# Reading a nanobody interface, one mutation at a time

The target is a DUF2622 domain-containing protein from Pseudomonadota, possibly just one domain of it: MANFTVRVELHNASSNDYENLHERMEAADFSRTITTTSGEVYHLPNAEYSYSGNKTIEYVRDLARDTAKRVKPNPAILVTKSDGTRRWSGLDED

The starting binder is a 124-residue nanobody: QVQLVESGGGLVQTGDSLRLSCAASGRDVDRYQLGWFRQAPGKERELVAAITALGLVTYYADFAKGRFTISRDNAKNMLYLRMSSLKPEDTAVYYCAAGDAGQRLSREENYDYWGQGTQVTVSS

Predicted complex (target, then binder):
Amino acid sequence: MANFTVRVELHNASSNDYENLHERMEAADFSRTITTTSGEVYHLPNAEYSYSGNKTIEYVRDLARDTAKRVKPNPAILVTKSDGTRRWSGLDED
Amino acid sequence: QVQLVESGGGLVQTGDSLRLSCAASGRDVDRYQLGWFRQAPGKERELVAAITALGLVTYYADFAKGRFTISRDNAKNMLYLRMSSLKPEDTAVYYCAAGDAGQRLSREENYDYWGQGTQVTVSS
């Protein structure tokens, strides 16, 4: 089981395009939230997602790109594989 | 290529429970979103429930909420539908379906592979 942080940027996109993106990314198992070990749920920054699965980083990148392309062409995709805990500040609790 | 085979259908009485199974085979089955659809005689095929590739998100048609539960076991490449409080109007052929991940779960056009179906008949 590996955790990935995924950032997506759509070009020439409206707020409706980003709502469509969020719906489609969730359908591909990209979550807009992270859950602490105690079960607390926080929202990631806009257009950032968490993916947890036994997959390669290349698979996660390609899935995110293919999903975002359904909304707008040429999305910018950055995937980082977590090798430890993540830390945050200023996230809204769910 | 994904091959899908449903099982578990049959004749039951109103109020009974029934569990449908779908065995999926092929390459990388865990990359597909899966769904259950049904078709009653003389009606269009309709979504019952669907589940994302990793199982993190489920979707249910209104008639299924509270009565049906979709689940999948990616280690065994199995999809399940547990149906409870069955009614005569649930009588239909139930189909297992698979489509590429990252598409809207409720849209029939997003599913490219289909099983042969299994008959569920609910008597009064």

Numbering runs sequentially along each chain, without an antibody numbering scheme. The site spans two helical stretches of the target, one carrying N20, E23, R24 and A27, the other Y59 and R70. It also takes in the loop residues D29 and K55 and the strand residue Y51.

The nanobody starts with all three binding loops engaged. CDR1 meets the target's K55 and Y59, CDR2 gathers around D29, and CDR3 reaches N20, E23, R24 and R70. Every structure and binding outcome here is a computer prediction, not a measurement. Each design is built on the running best and compared with it.

## 1. R31D

Is R31D an improvement over the running best?

Result: No, it's a large step backward in predicted binding. The binder's R31, in CDR1, rests against the target's Y59 and sits near the positively charged K55. Aspartate would remove that charge clash, but the variant has no reliable docked structure. The arginine's packing may matter more than the repulsion costs.

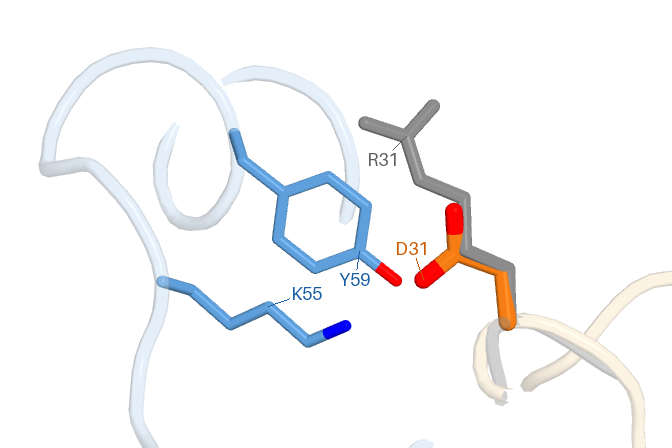
R31D overlaid on the earlier pose near K55 and Y59, with the old side chain gray, the new one orange and target residues blue. Each close-up shows one of several predicted models, with close polar atoms joined by dashes; the text counts only contacts that most of the models share.

## 2. N110D

Should we expect N110D to leave binding intact, or change it?

Result: Leave it intact, according to the prediction. Neither asparagine nor aspartate at this CDR3 position keeps a steady contact with the target. Elsewhere, the binder's R104 loses its hydrogen bond to the target's N20, at no evident cost. The starting design remains the running best.

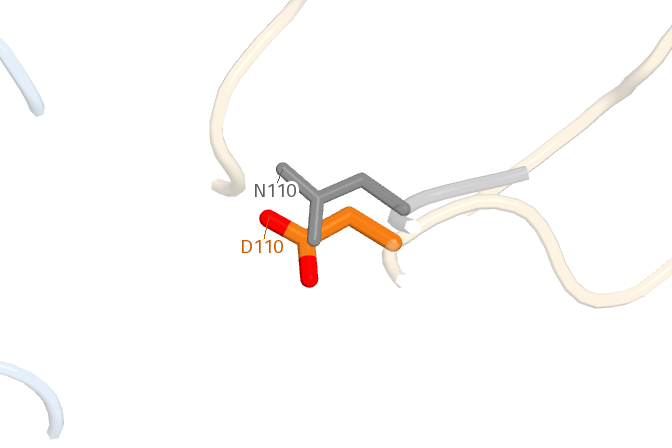
N110D, with no target residue close enough to be drawn.

## 3. L54F

Before L54F goes on an order sheet, does it hurt binding?

Result: Yes, predicted binding suffers badly. L54, in the binder's CDR2, packs against the target's D29 and Y51 while its backbone hydrogen-bonds to D29. With phenylalanine, no dependable binding arrangement emerges. Both side chains are hydrophobic, so shape is the likely problem: a flat ring may not fit where a branched leucine does.

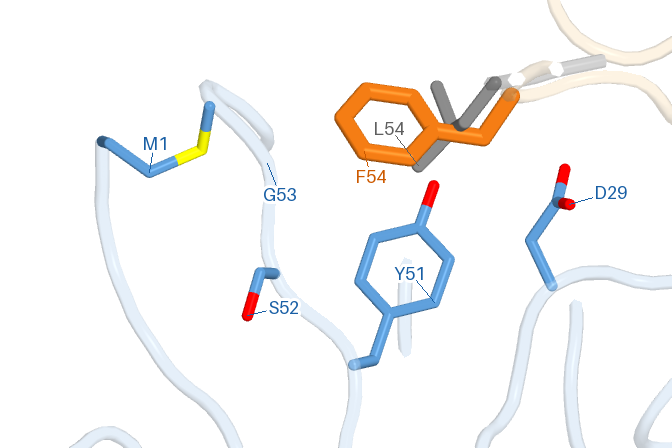
L54F with target residues including D29, Y51, S52 and G53.

## 4. A101W

Is A101W likely to gain or lose affinity?

Result: It is predicted to lose a great deal. The binder's A101, in CDR3, only grazes the target's L63. Tryptophan offers much more hydrophobic surface, yet the complex can no longer be modelled with confidence. A light contact does not necessarily mean there is a cavity to fill.

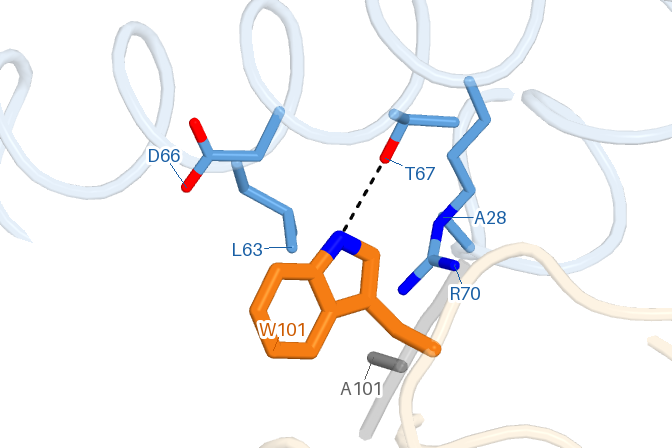
A101W with the target's A28, L63, D66, T67 and R70.

## 5. R31W

Does R31W improve on the running best?

Result: No, modelled binding falls sharply. Tryptophan removes the positive charge beside the target's K55 and could in principle stack on Y59, where arginine packs. But the variant finds no convincing pose, suggesting that a rigid ring cannot stand in for arginine's long, flexible chain.

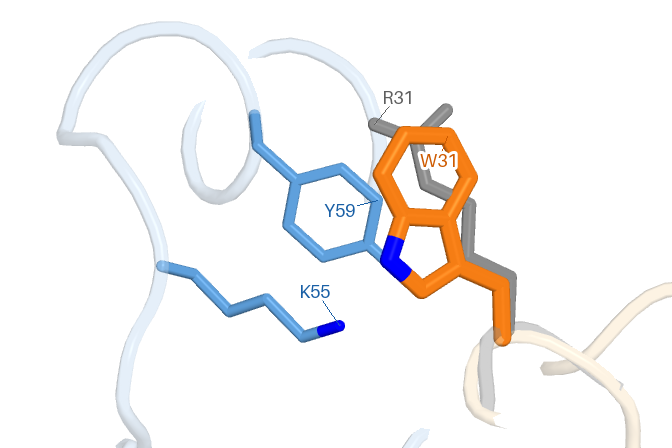
R31W overlaid on the earlier pose, beside the target's K55 and Y59.

## 6. R31S

Will R31S preserve binding, or change it?

Result: Change it, much for the worse, in the prediction. Serine is small and neutral, so it should neither crowd the target's Y59 nor repel K55. Even so, the binder's placement becomes uncertain. With acidic, aromatic and small replacements all faring poorly, arginine itself seems to contribute, plausibly by lying against the Y59 ring.

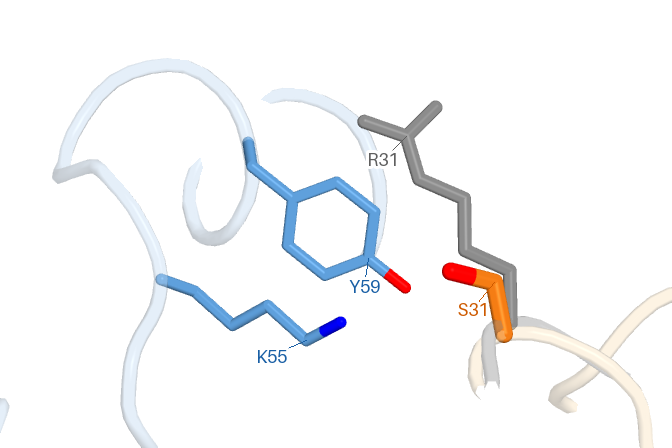
R31S superimposed on the earlier pose, with the target's K55 and Y59.

## 7. V57T

Does V57T hurt binding to the target?

Result: No, it is predicted to help. Valine at this CDR2 position only brushes the target's E26 and D29, whereas threonine packs against E26. The two side chains are nearly the same shape, but threonine trades a methyl for a hydroxyl, which probably suits this polar surface better. V57T joins the running best.

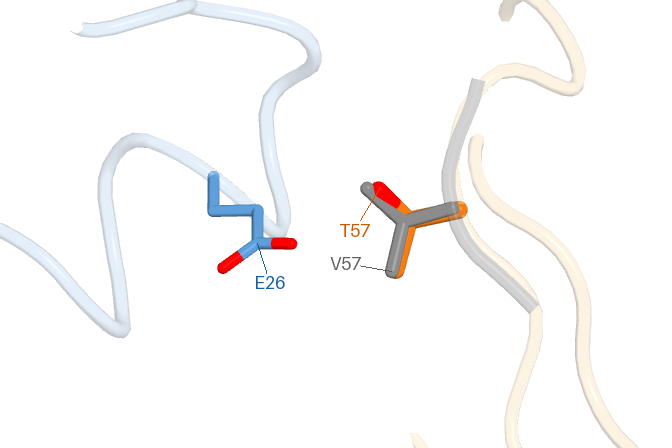
V57T next to the target's E26.

## 8. A101Y

Should A101Y gain affinity or lose it?

Result: Predicted affinity drops. Where alanine hardly reaches the target's L63, tyrosine packs on L63 and D66, hydrogen-bonds to D66 and makes a backbone hydrogen bond to R70.

The surroundings change too. The binder's D100 gains a salt bridge to R70 and its G102 a backbone hydrogen bond to R24. Meanwhile its Q103 and R104 lose their hydrogen bonds to R70 and N20, and its R31 is no longer close to K55. The ring seems to be accommodated by rearranging the interface, and the new contacts do not add up to a better design.

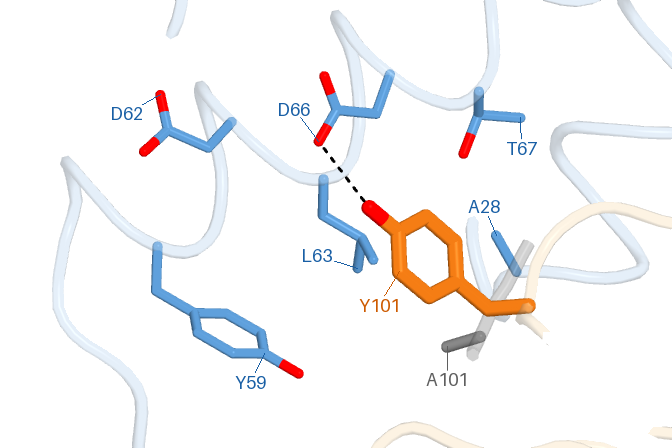
A101Y with target residues including Y59, L63, D66 and T67.

## 9. T52S

Is T52S an improvement over the running best?

Result: Yes, a predicted improvement. The binder's T52, in CDR2, hydrogen-bonds to the target's D29 and packs on A27. Serine keeps the bond and gives up the packing.

The binder's T57 now packs on A27 instead and hydrogen-bonds to the backbone of the target's E26. In CDR3, R104 gains packing on R24, though Q103 loses its hydrogen bond to R70. Removing a methyl may let CDR2 settle closer. The running best now carries V57T and T52S.

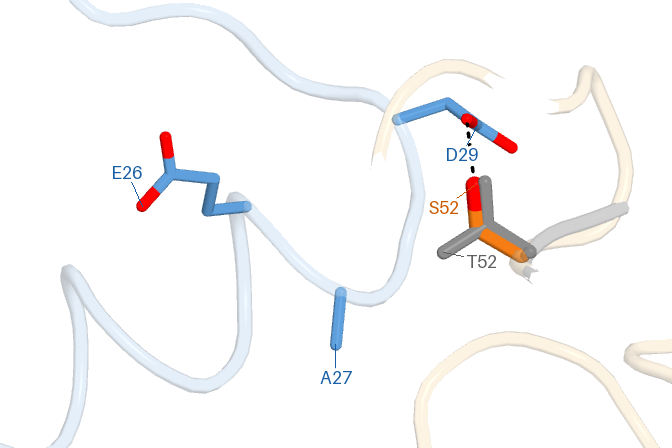
T52S with the target's E26, A27 and D29.

## 10. A53S

Should we expect A53S to leave binding as it is?

Result: No, computed binding changes for the worse. The binder's A53, in CDR2, hydrogen-bonds to the target's D29 through its backbone. Serine keeps that bond and adds another from its side chain, so the contacts alone don't explain the decline. The hydroxyl might pay more for shedding water than it earns from the bond.

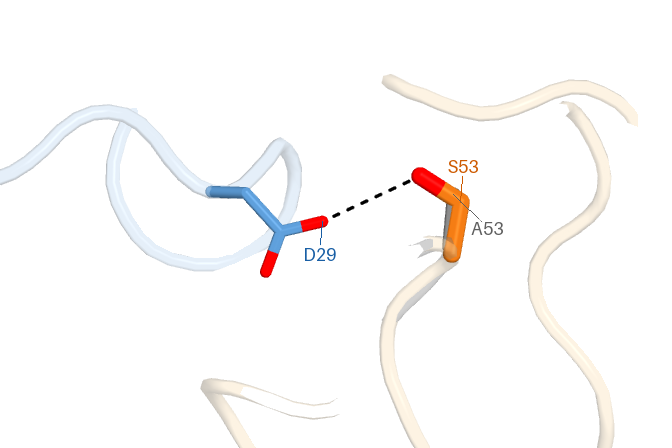
A53S beside the target's D29.

## 11. D30S

Would D30S harm binding?

Result: Yes, binding is expected to suffer. The binder's D30, in CDR1, forms a salt bridge with the target's K55, and serine reduces this to a neutral hydrogen bond. The binder's D28 picks up a salt bridge to K55, but apparently does not make up the difference. A negative charge seems most useful at position 30 itself.

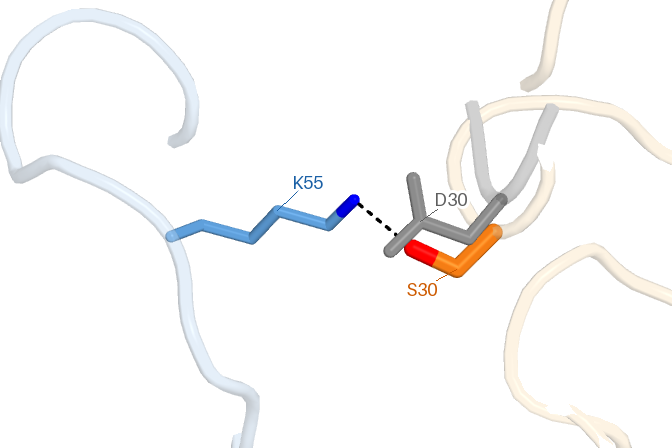
D30S beside the target's K55.

## 12. A101I

Is A101I likely to raise or lower affinity?

Result: Lower it, by a wide predicted margin. In the running best, the binder's A101 lightly touches the target's Y59 and L63. Isoleucine looks like a natural partner for both, but it yields no trustworthy complex. Like tryptophan and tyrosine, it does worse than alanine, which suggests that CDR3 sits best with a small residue here.

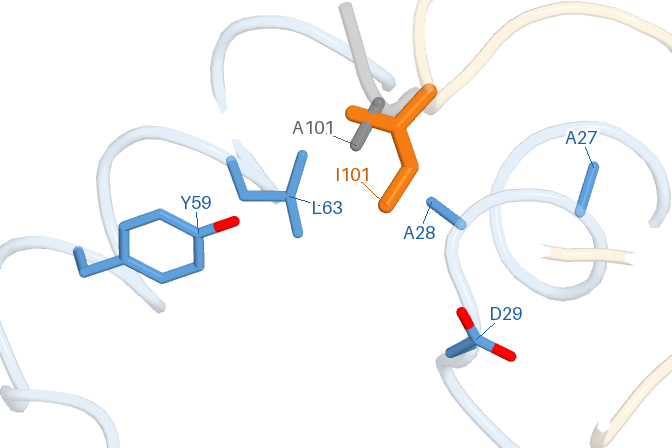
A101I with target residues including A28, Y59 and L63.

## 13. L56N

Does L56N bind better than the running best?

Result: Yes, modelled binding improves. The binder's L56, in CDR2, packs on the target's D29 and hydrogen-bonds to it through the backbone. Asparagine keeps both contacts and adds a side-chain hydrogen bond. An amide of roughly leucine's size is plausibly a better neighbor for a carboxylate. L56N joins V57T and T52S in the running best.

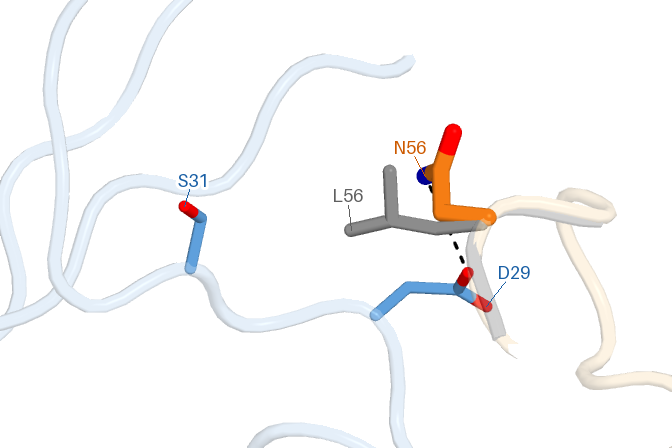
L56N with the target's D29 and S31.

## 14. L54Y

Does L54Y leave binding intact, or shift it?

Result: It shifts predicted binding steeply downward. Leucine packs between the target's D29 and Y51, and tyrosine puts a hydroxyl-tipped ring in its place. As with phenylalanine, there is no well-defined pose. The added polar group evidently does not offset what looks like a poor fit.

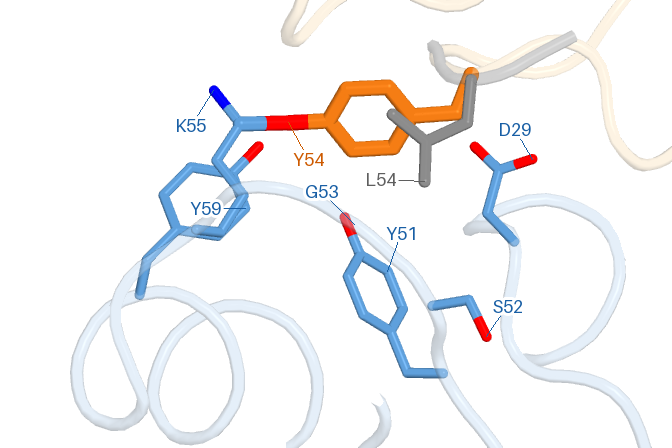
L54Y with target residues including D29, Y51, K55 and Y59.

## 15. S52L

Before we order S52L, does it hurt binding?

Result: Yes, severely, by the prediction. The binder's S52 hydrogen-bonds to the target's D29. Leucine has no hydroxyl to do that and needs more room, and the variant does not dock convincingly. With serine ahead of threonine and far ahead of leucine, this position appears to want a very small hydrogen-bond donor.

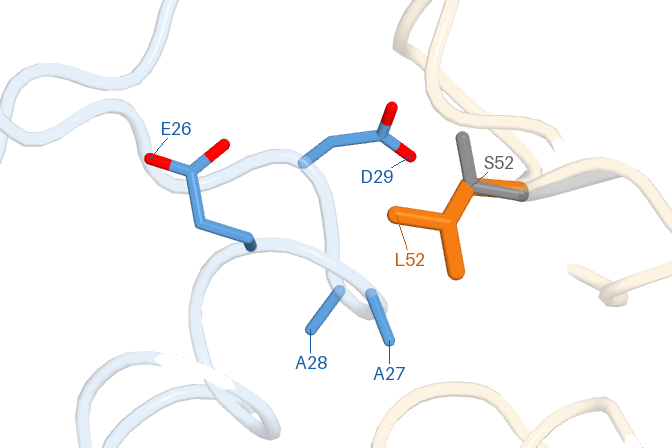
S52L overlaid on the earlier pose, with the target's E26, A27, A28 and D29.

## 16. T57D

Is T57D likely to gain or lose affinity?

Result: A large loss is predicted. The binder's T57 packs on the target's E26 and A27 and hydrogen-bonds to the E26 backbone. Aspartate keeps the packing and bonds to the A27 backbone instead, but brings a negative charge close to E26. The binder's G102 also loses a backbone hydrogen bond to the target's R70. Repulsion is the likely cause, since neutral threonine does well here.

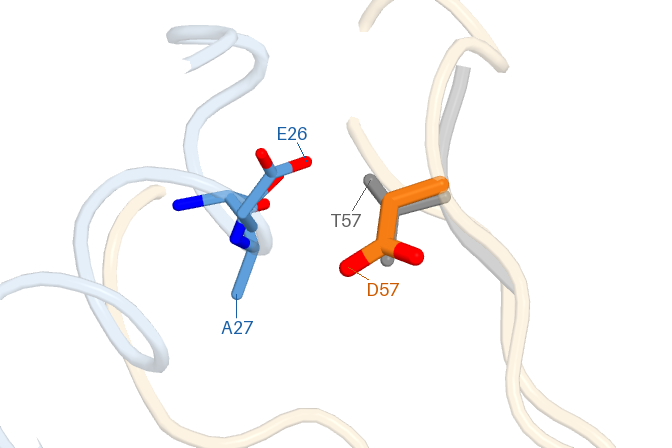
T57D with the target's E26 and A27.

## 17. N56R

Is N56R an improvement on the running best?

Result: No, it's a step backward in modelled binding. A positive charge near the target's D29 sounds attractive, but arginine forms no salt bridge. It keeps the packing and backbone hydrogen bond while losing asparagine's side-chain bond, leaving the same contacts leucine had. It is probably too long to turn its charged tip toward D29.

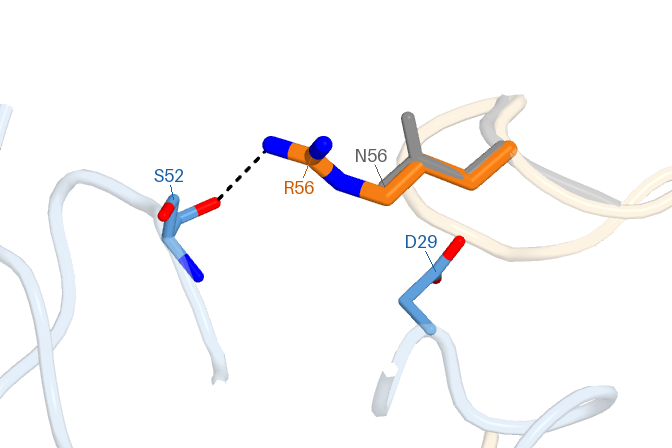
N56R with the target's D29 and S52.

## 18. L54H

Should we expect L54H to preserve binding, or change it?

Result: Change it, with a large predicted decline. Histidine is smaller than the other rings tried here and can donate a hydrogen bond. Yet when it replaces the leucine lying against the target's D29 and Y51, no credible pose is found. Rings seem to suit this spot poorly whatever their polarity.

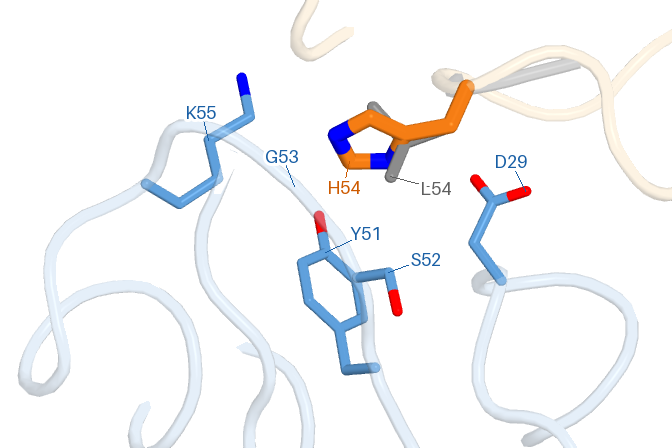
L54H superimposed on the earlier pose, with target residues including D29, Y51 and K55.

## The best design

The overall best carries T52S, L56N and V57T, all in CDR2. Its interface is modelled with confidence, and its predicted binding is far better than the starting design's.

Final sequence: QVQLVESGGGLVQTGDSLRLSCAASGRDVDRYQLGWFRQAPGKERELVAAISALGNTTYYADFAKGRFTISRDNAKNMLYLRMSSLKPEDTAVYYCAAGDAGQRLSREENYDYWGQGTQVTVSS

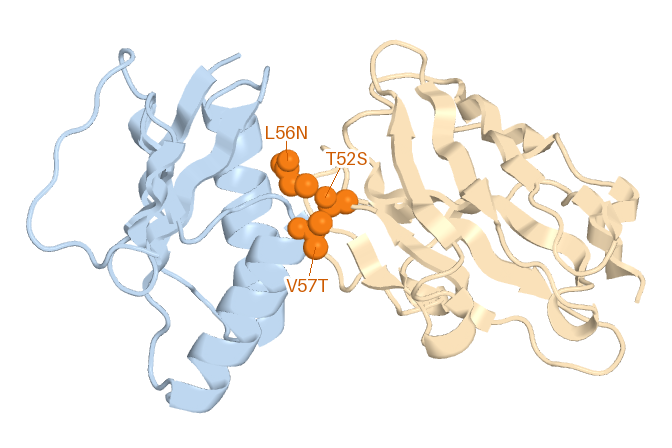
The final complex, with the target pale blue, the binder pale orange and the side chains that differ from the start as orange spheres.

## What this target wants

The predictions favor a binder that surrounds the target's D29 with well-placed hydrogen bonds, from the side chains of S52 and N56 and the backbones of A53, L54 and N56. Within that loop, they prefer a small donor at 52, alanine at 53, leucine at 54 against the target's Y51, and a short amide at 56. Neutral threonine at 57 suits the target's E26 and A27.

In CDR1, they favor an acid at 30 for the target's K55 and arginine at 31 against Y59. In CDR3, they favor keeping 101 small. The binder's G102 and Q103 meet R70, L105 packs on A27, and R104 bonds to N20 and forms a salt bridge with E23, though none of these binder positions was varied.

The changes predicted to cost most are rings at binder position 54, bulk at 52 or 101, negative charge at 57 and replacement of R31. An extra contact is no guarantee of progress, as A53S and A101Y show. The modelled gains come from modest changes that fit neutral polar side chains to the target's acidic patch.